Scientist: What stands out at this site is an aspartate on a loop, right beside a greasy patch. It belongs to the target, an ACT domain-containing protein from a Chloroflexota bacterium, and a 93-residue minibinder is modelled over it. These are the chains.

Target: MLQEDHTMQAFIVEAANRPGELARVAETISARGVNVEAFCLSYGNKGAAAFLASDEKGIRSALDGQGFTYHQVPLLTISLEDKPGQVAWAAKRLGDAGVNIDLFAPVDYGTDHKATIAIGVDKVDEARRALSDHLTEWTIPERAFAGTLSR

Starting binder: DASSLTVDGNTLSYRDSDGNDLTFIVDRDGDDFEAELIFNGETFEIDSDESSVEVDVDDDGNTVTIDWFRFNFDDSWYFRVRYRGISFYWMVS

Structure prediction before any mutation:
Amino acid sequence: MLQEDHTMQAFIVEAANRPGELARVAETISARGVNVEAFCLSYGNKGAAAFLASDEKGIRSALDGQGFTYHQVPLLTISLEDKPGQVAWAAKRLGDAGVNIDLFAPVDYGTDHKATIAIGVDKVDEARRALSDHLTEWTIPERAFAGTLSR
Amino acid sequence: DASSLTVDGNTLSYRDSDGNDLTFIVDRDGDDFEAELIFNGETFEIDSDESSVEVDVDDDGNTVTIDWFRFNFDDSWYFRVRYRGISFYWMVS
């Protein structure tokens, strides 16, 4: 398996929607020296947050070790012009292909007026075919923090 | 000690397990914003004329990095606050 073929996974934690639970998930992952990104999908703590890290084994070990309930969704990364209607168009293409969207996050903005968007989907191969002309690459940095997290 | 995280649209509040308090407050004004970072009671004003900022929040080497993006497709600001290996990313509409 080559890293270029790897589909990044978002970890959607379905634990209680309390502020302490989300923070504990993030800190459990980070304490292993793994940089973590938390997409706060819906505020009001409705029991979901999406976590991404380059060390997916580290995330899984942290979540399993603490007994969190979670599921993984593969991420599709696309590039769209930053114009009204473009997101609706992409969502319709995925819906017409029978693909559910579990996560939607614009993650970067280029100098070419295009947004890089990470989309968590249930059927990644179908999603790639539906949006094949818009596929792009994006990943979060793999570098651990300089120094330790136990300050 | 119990850590906590809340995001209520324009305010991120995070307390780490060491008891440090981090608050990031955004006041959106159309296509602009004003923001401040509060770390353990000390306020750091954020200059929205930049695209990102890095703040040394104490003498112990703690750093907070803040990035933001404005997207036309949903007319929203997105903020990323990074502290101690954790990035919090959310939308302010």

Colleague: That aspartate is the target's D82. In the starting model, the backbones of binder N72 and F73 both hydrogen-bond to it, while F71 and F73 lie over it and P106. Across the interface, binder strand 9 pairs with the target strand running through V36, A38 and C40. The structures are computed, and so are the binding effects; none of it is measured, and any of it could be wrong.

Scientist: The first trial is Y89H, on binder strand 9. Y89 lies against target F39 and P106, and its side chain hydrogen-bonds to the backbone of P106. Does Y89H leave binding intact?

Colleague: Yes, essentially untouched by the prediction, so the start remains the current lead. H89 keeps the strand pairing with A38 and C40 but swaps P106 for E37, which it now hydrogen-bonds. The pose shifts, and binder R80 loses its salt bridge with E37. Perhaps the new polar contact offsets what the smaller ring gives up.

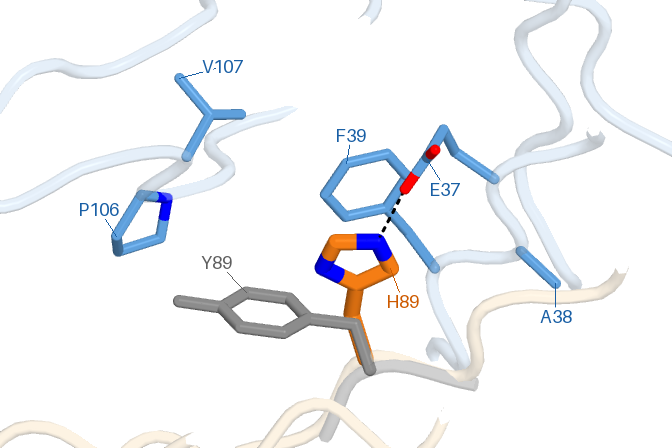
Close-up of Y89H, with the old side chain gray, the new one orange, and target residues E37, A38, F39, P106 and V107 blue. Only one of the repeated predictions is pictured each time, with dashes for its possible hydrogen bonds; the text goes by what most predictions agree on, which may be fewer bonds.

Scientist: Next, N72Q, in the binder loop over D82. N72 hydrogen-bonds to D82 through both its backbone and its side chain. Is N72Q likely to make the binder stickier toward the target?

Colleague: No, the predicted binding is likely unchanged, and the lead stays put. Q72 loses the side-chain hydrogen bond but keeps the backbone one, and still rests against D82. The surviving backbone bond may be what matters more here.

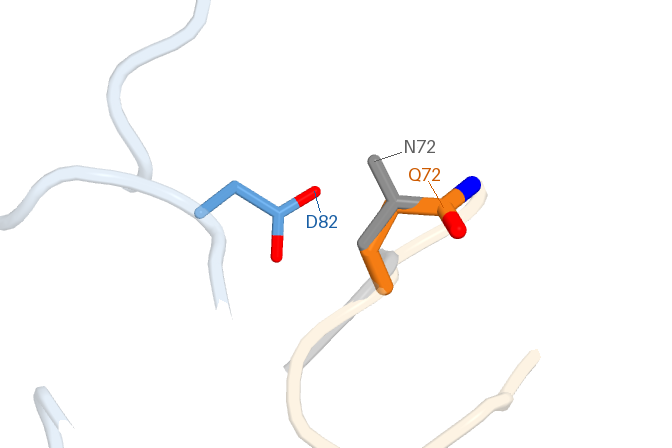
Close-up of N72Q beside target D82.

Scientist: The same position again, now with a partner: D60T and N72R together. D60 is a loop residue that only grazes target R151, and N72 has the D82 contacts we just discussed. Keep or toss, binding-wise?

Colleague: Either; binding is predicted to be unaffected, and the mutations aren't carried forward. T60 has no lasting target contact. R72 keeps the backbone bond to D82, and its side chain hydrogen-bonds to D82's backbone. A positive charge should suit an aspartate, but giving up an acid near R151 might offset that. The pair can't tell us.

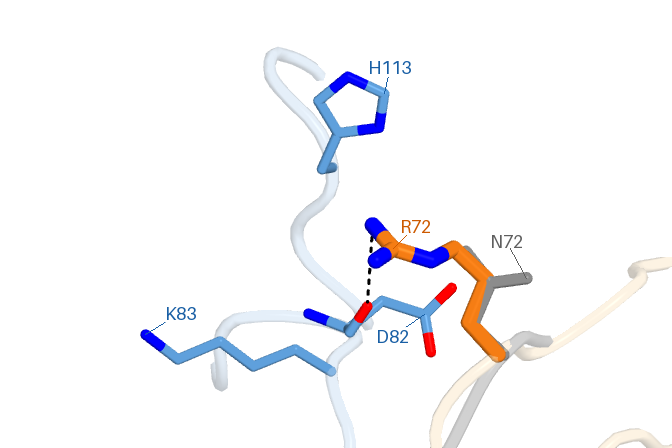
Close-up of N72R near target D82, K83 and H113.

Scientist: Now D8E, on binder strand 1. D8 has no lasting contact with the target. Up, down, or flat: binding after D8E?

Colleague: Flat, as predicted, so the lead is unchanged. E8 makes no lasting contact either. The charge is the same and the side chain slightly longer, so there is little reason to expect a difference.

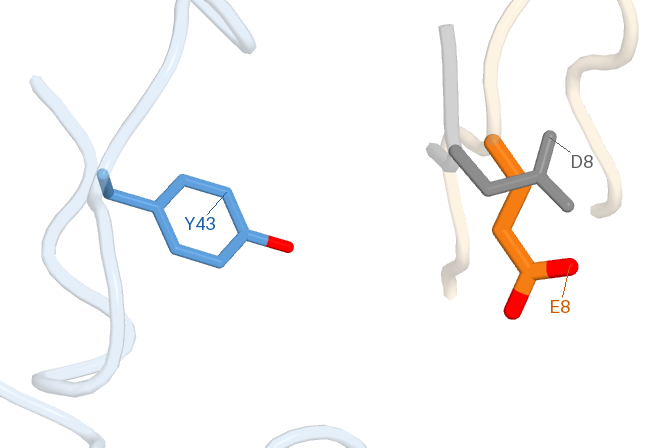
Close-up of D8E, with target Y43.

Scientist: Another acid-for-acid swap: D67E, on binder strand 7. D67 doesn't touch the target in any lasting way. Good idea or bad idea for binding?

Colleague: Good idea; predicted affinity rises, and D67E becomes the current lead. The contacts don't clearly explain it. E67 brings a negative charge close to target D108, which should hardly help. Elsewhere, binder T63 gains a hydrogen bond to R143, and the backbone of R70 gains one to Y109. Those may contribute, but that is a guess.

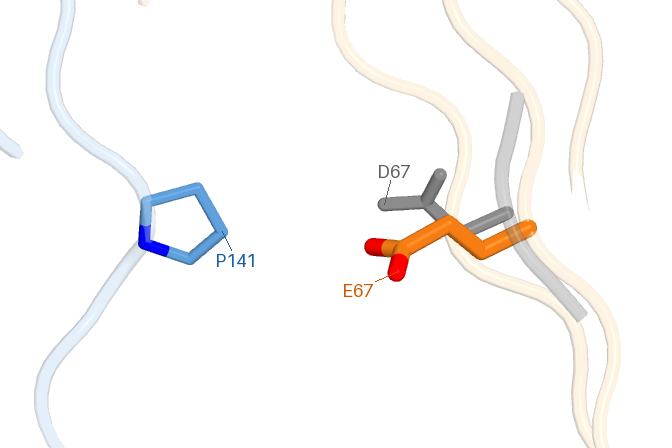
Close-up of D67E, with target P141.

Scientist: With D67E in place, the next trial takes on two aromatics at once, F71H and F73I. F71 spans target D82, P106, D108, Y109 and A115. F73 covers D82, V87, P106, A115 and I117, and its backbone bonds to D82. Does the pair leave binding intact?

Colleague: No, it is predicted to impair binding, so the lead keeps both phenylalanines. H71 holds on to only P106 and A115. I73 keeps its backbone bond but now sits against L80, Q86 and V87. Replacing two large greasy rings together probably costs too much hydrophobic contact, though the trial can't say which loss hurts more.

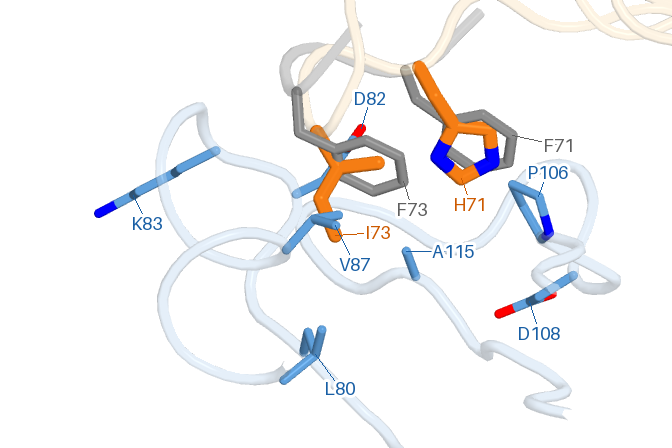
Close-up of F71H and F73I among target L80, D82, K83, V87, P106, D108 and A115.

Scientist: Back to the loop for N72L. In the current lead, N72's backbone bonds to D82, and its side chain bonds to D82's backbone. Is N72L likely to make the binder stickier toward the target?

Colleague: No, likely unchanged according to the prediction, and the lead stands. L72 can't make the side-chain hydrogen bond, but the backbone one persists and the residue still lies against D82. With Q, R and L all level here, the side chain seems to matter little.

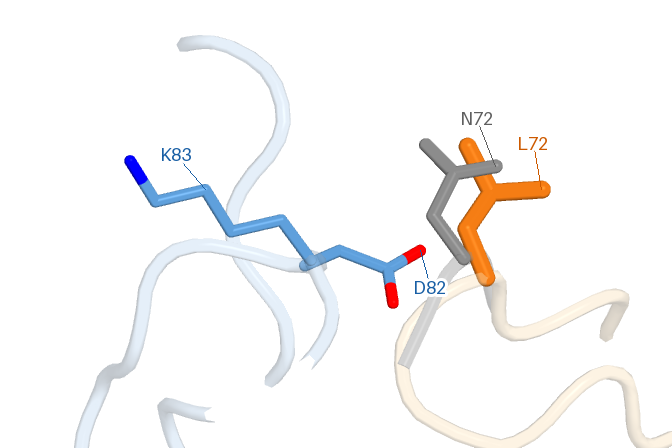
Close-up of N72L near target D82 and K83.

Scientist: Y78W and S87A come as a pair. Y78, on binder strand 8, rests on target P106. S87, on strand 9, pairs backbone to backbone with V36 and A38, and touches E37. Keep or toss, binding-wise?

Colleague: Keep; binding is predicted to improve, and both mutations join the lead. W78 covers A105 as well as P106, while A87 retains the strand pairing and the touch on E37. A larger aromatic plausibly suits that greasy spot, but the two changes arrive together, so neither can claim the gain.

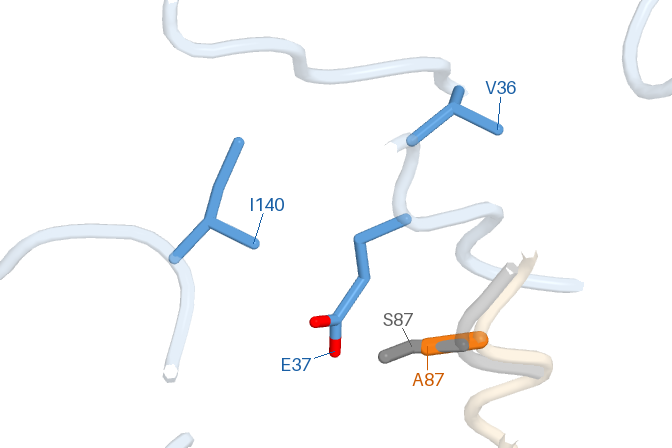
Close-up of S87A near target V36, E37 and I140.

Scientist: Next is R80Q, on binder strand 8. R80 forms a salt bridge with target E37, lies against P141, and hydrogen-bonds through its side chain to the backbone of V107. Up, down, or flat: binding after R80Q?

Colleague: Down, by the prediction, so R80 stays in the lead. Q80 merely brushes E37. Binder R82 forms a salt bridge with E37 instead, yet that evidently doesn't make up the difference. The likely reason is charge: glutamine is neutral and can't pair with the glutamate as arginine does.

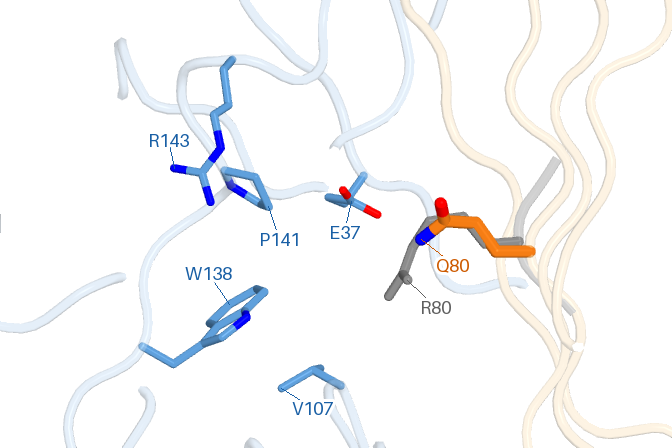
Close-up of R80Q near target E37, V107, W138, P141 and R143.

Scientist: Over to the other edge, with S4F on binder strand 1. S4 makes only glancing contact with target P19, G20 and A23. Good idea or bad idea for binding?

Colleague: Neither, really. Predicted binding holds steady, and the lead keeps S4. F4 does settle against P19, a reasonable partner for an aromatic ring. The contacts don't show why the added greasy surface buys nothing.

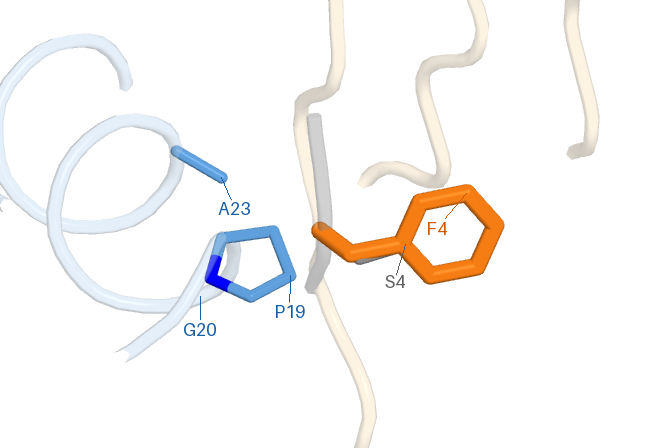
Close-up of S4F near target P19, G20 and A23.

Scientist: Now F73W with R80L. F73 covers target D82, K83, V87, P106, A115 and I117, plus its backbone bond to D82. R80 has the E37 salt bridge and the contacts with P141 and V107. Does this pair leave binding intact?

Colleague: No, it is predicted to impair binding badly, and the lead is unchanged. W73 keeps the backbone bond but loses P106. L80 has no lasting target contact, and the pairing of binder G85 with V36 disappears too. An uncharged leucine can't replace the salt bridge, which fits the R80Q result. How much the tryptophan adds to the damage is unknown.

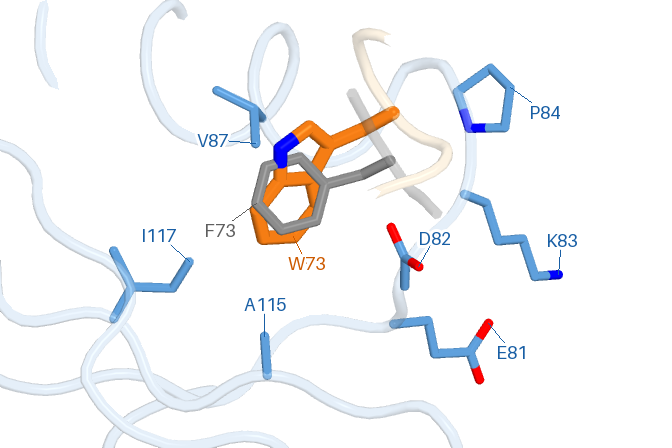
Close-up of F73W near target E81, D82, K83, P84, V87, A115 and I117.

Scientist: Another pair, L5I and Y14S, on binder strands 1 and 2. L5 rests on target A23. Y14 lies against A23 and E27, and hydrogen-bonds to E27. Is this likely to make the binder stickier toward the target?

Colleague: No, likely unchanged in the prediction, so the lead keeps L5 and Y14. I5 is still greasy and still on A23. S14 reaches nothing, but binder S3 picks up a hydrogen bond to E27, which may partly compensate.

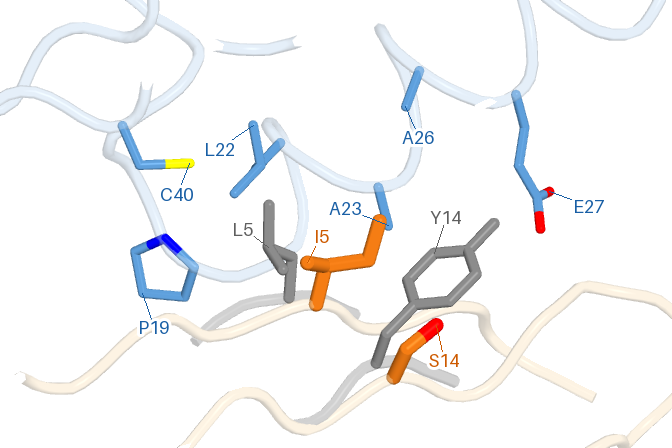
Close-up of L5I and Y14S near target P19, L22, A23, A26, E27 and C40.

Scientist: E67G revisits strand 7. In the current lead, E67 has no lasting contact with the target. Keep or toss, binding-wise?

Colleague: Either. Binding is predicted to be unaffected, and E67 stays in the lead. G67 touches nothing. Binder R82 and Y89 gain polar contacts with E37, while L5, F71 and F73 each lose a contact. That looks like a rough balance, and it suggests the acid at 67 isn't essential.

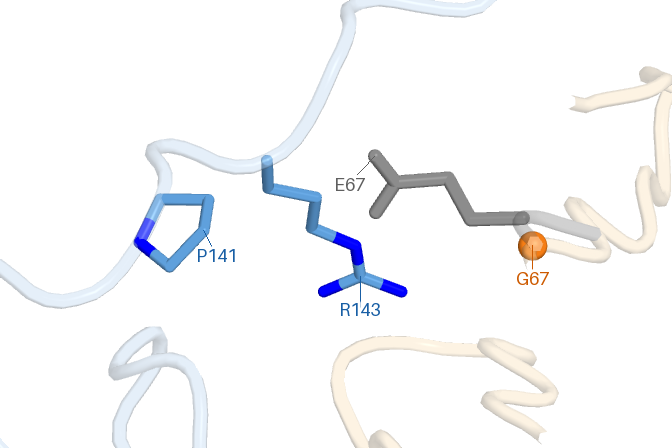
Close-up of E67G near target P141 and R143.

Scientist: Then S52D with E67I. S52, on binder strand 6, and E67 both lack lasting target contacts. Up, down, or flat: binding after the pair?

Colleague: Flat, again as a prediction, and the lead doesn't move. The backbone of D52 gains a hydrogen bond to R151, but I67 still reaches nothing, and R80 loses its bond to V107's backbone. Those changes may cancel. Since they come as a pair, opposing effects could also be hidden.

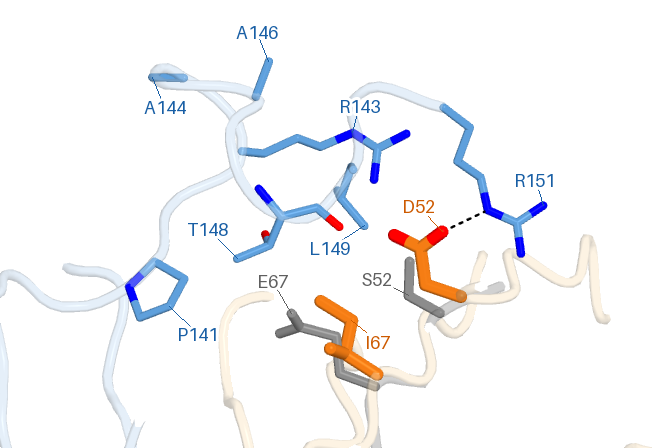
Close-up of S52D and E67I near target P141, R143, A144, A146, T148, L149 and R151.

Scientist: Next, G85R, in the binder loop leading into strand 9. G85 pairs backbone to backbone with target V36 and, having no side chain, offers little else. Good idea or bad idea for binding?

Colleague: Good idea; predicted affinity rises, and G85R joins the lead. R85 keeps the V36 pairing. Its side chain also hydrogen-bonds to N35 and to the backbone of G33, and lies along G33 and V34. A long polar side chain where there was none probably earns its place by reaching that loop.

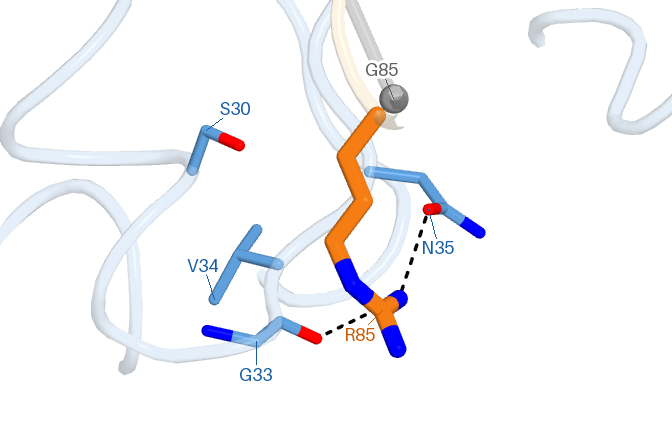
Close-up of G85R near target S30, G33, V34 and N35.

Scientist: F73 again, this time alone, as F73L. It now covers target D82, K83, V87, F104, P106 and A115, with its backbone still bonded to D82. Does F73L leave binding intact?

Colleague: Yes, essentially untouched, the prediction says, so the lead keeps F73. L73 holds the backbone bond and stays on D82 and V87, but gives up the other contacts. A greasy side chain of moderate size may be enough here.

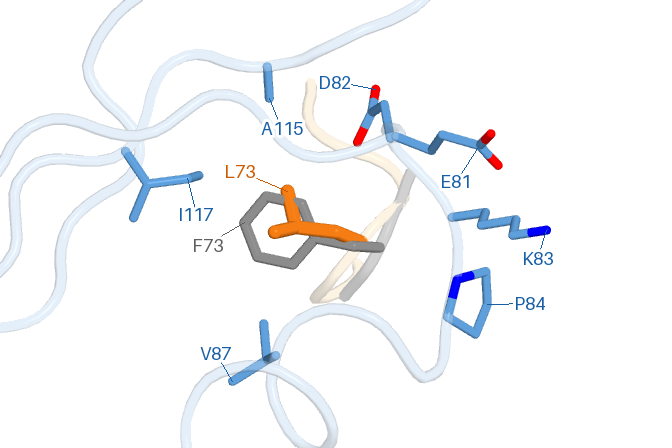
Close-up of F73L near target E81, D82, K83, P84, V87, A115 and I117.

Scientist: Now a pair of added hydroxyls on strand 7: F69Y and F71Y. F69 rests on target D108 and Y109, and F71 on D82, P106, D108, Y109 and A115. Is this pair likely to make the binder stickier toward the target?

Colleague: No, likely unchanged as modelled, and the lead keeps both phenylalanines. Y69 only skims Y109. Y71 stays on P106, Y109 and A115, and its side chain hydrogen-bonds to D108's backbone. Keeping the aromatic ring at 71 probably preserves most of what matters there.

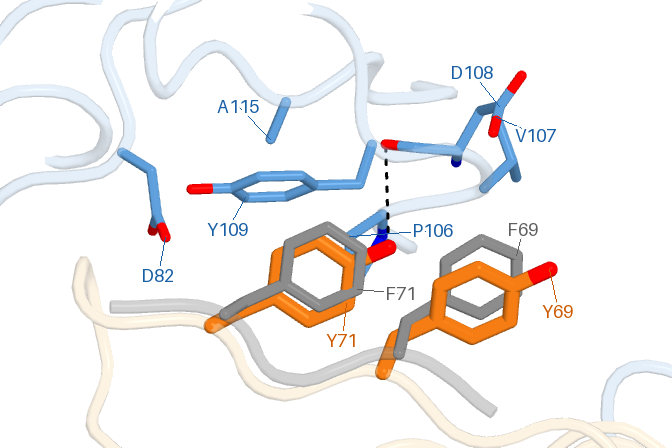
Close-up of F69Y and F71Y near target D82, P106, V107, D108, Y109 and A115.

Scientist: And S3Y with D16N, near the target's helix. S3 makes light contact with G20, A23, R24 and E27, and D16 just grazes E27. Keep or toss, binding-wise?

Colleague: Either. Binding is predicted to be unaffected, and the lead stands. Y3 lies more fully on the same four residues, while N16 still only grazes E27. However, Y14 drifts off E27 onto A23, and S17 loses its backbone bond to E27. Those losses may cancel the larger tyrosine's gain.

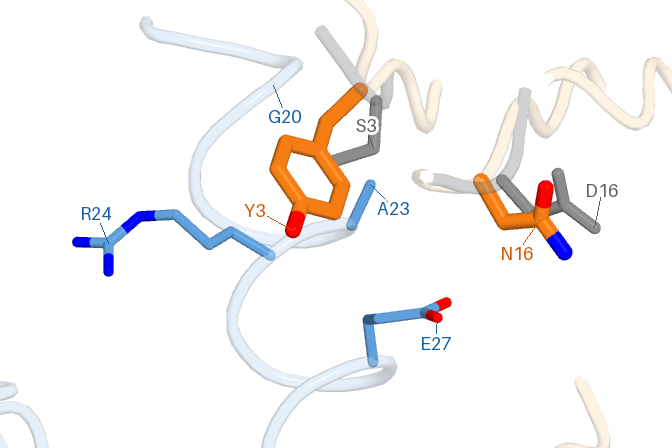
Close-up of S3Y and D16N near target G20, A23, R24 and E27.

Scientist: So where does that leave the best design?

Colleague: That was the last trial. The best design carries D67E, Y78W, S87A and G85R, and its predicted binding is far better than the start's.

Final binder: DASSLTVDGNTLSYRDSDGNDLTFIVDRDGDDFEAELIFNGETFEIDSDESSVEVDVDDDGNTVTIEWFRFNFDDSWWFRVRYRRIAFYWMVS

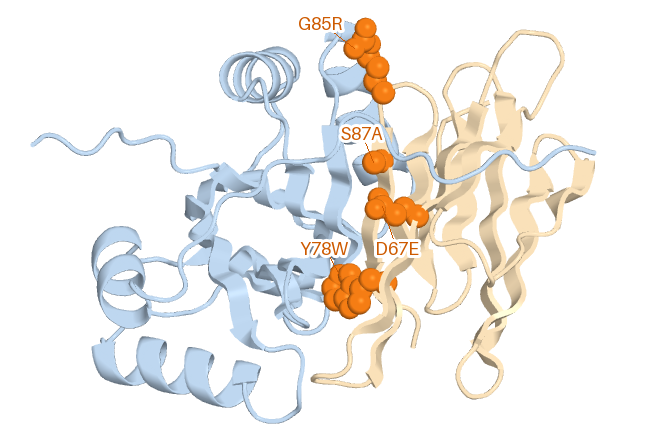
The whole final complex, target pale blue and binder pale orange, with the side chains that differ from the start as orange spheres.

Scientist: What does this target want from a binder?

Colleague: Above all, the predictions favor arginine at 80, facing target E37. Neutral glutamine there is worse, and leucine is far worse, though leucine came with F73W. They also favor arginine at 85, where a long polar side chain reaches G33, V34 and N35.

Over P106 and A115, they favor an aromatic at 71: tyrosine holds level alongside F69Y, while histidine fails alongside F73I. Position 73 wants something greasy, and leucine serves about as well as phenylalanine. Isoleucine and tryptophan appear only in losing pairs, so their own effects stay open. Tryptophan at 78 and alanine at 87 are favored together, not separately proven.

Scientist: And the places with more freedom?

Colleague: At 72, Q and L are level, as is R alongside D60T; all keep the backbone bond to D82. Histidine is tolerated at 89, where the strand pairing survives. At 67, glutamate beats aspartate, but glycine matches it, so don't read that as a need for acid. Around P19, A23 and E27, extra bulk at 3 or 4 brings no predicted gain.

What to avoid is leaving E37 without its arginine at 80, or stripping the large greasy side chains from 71 and 73 together.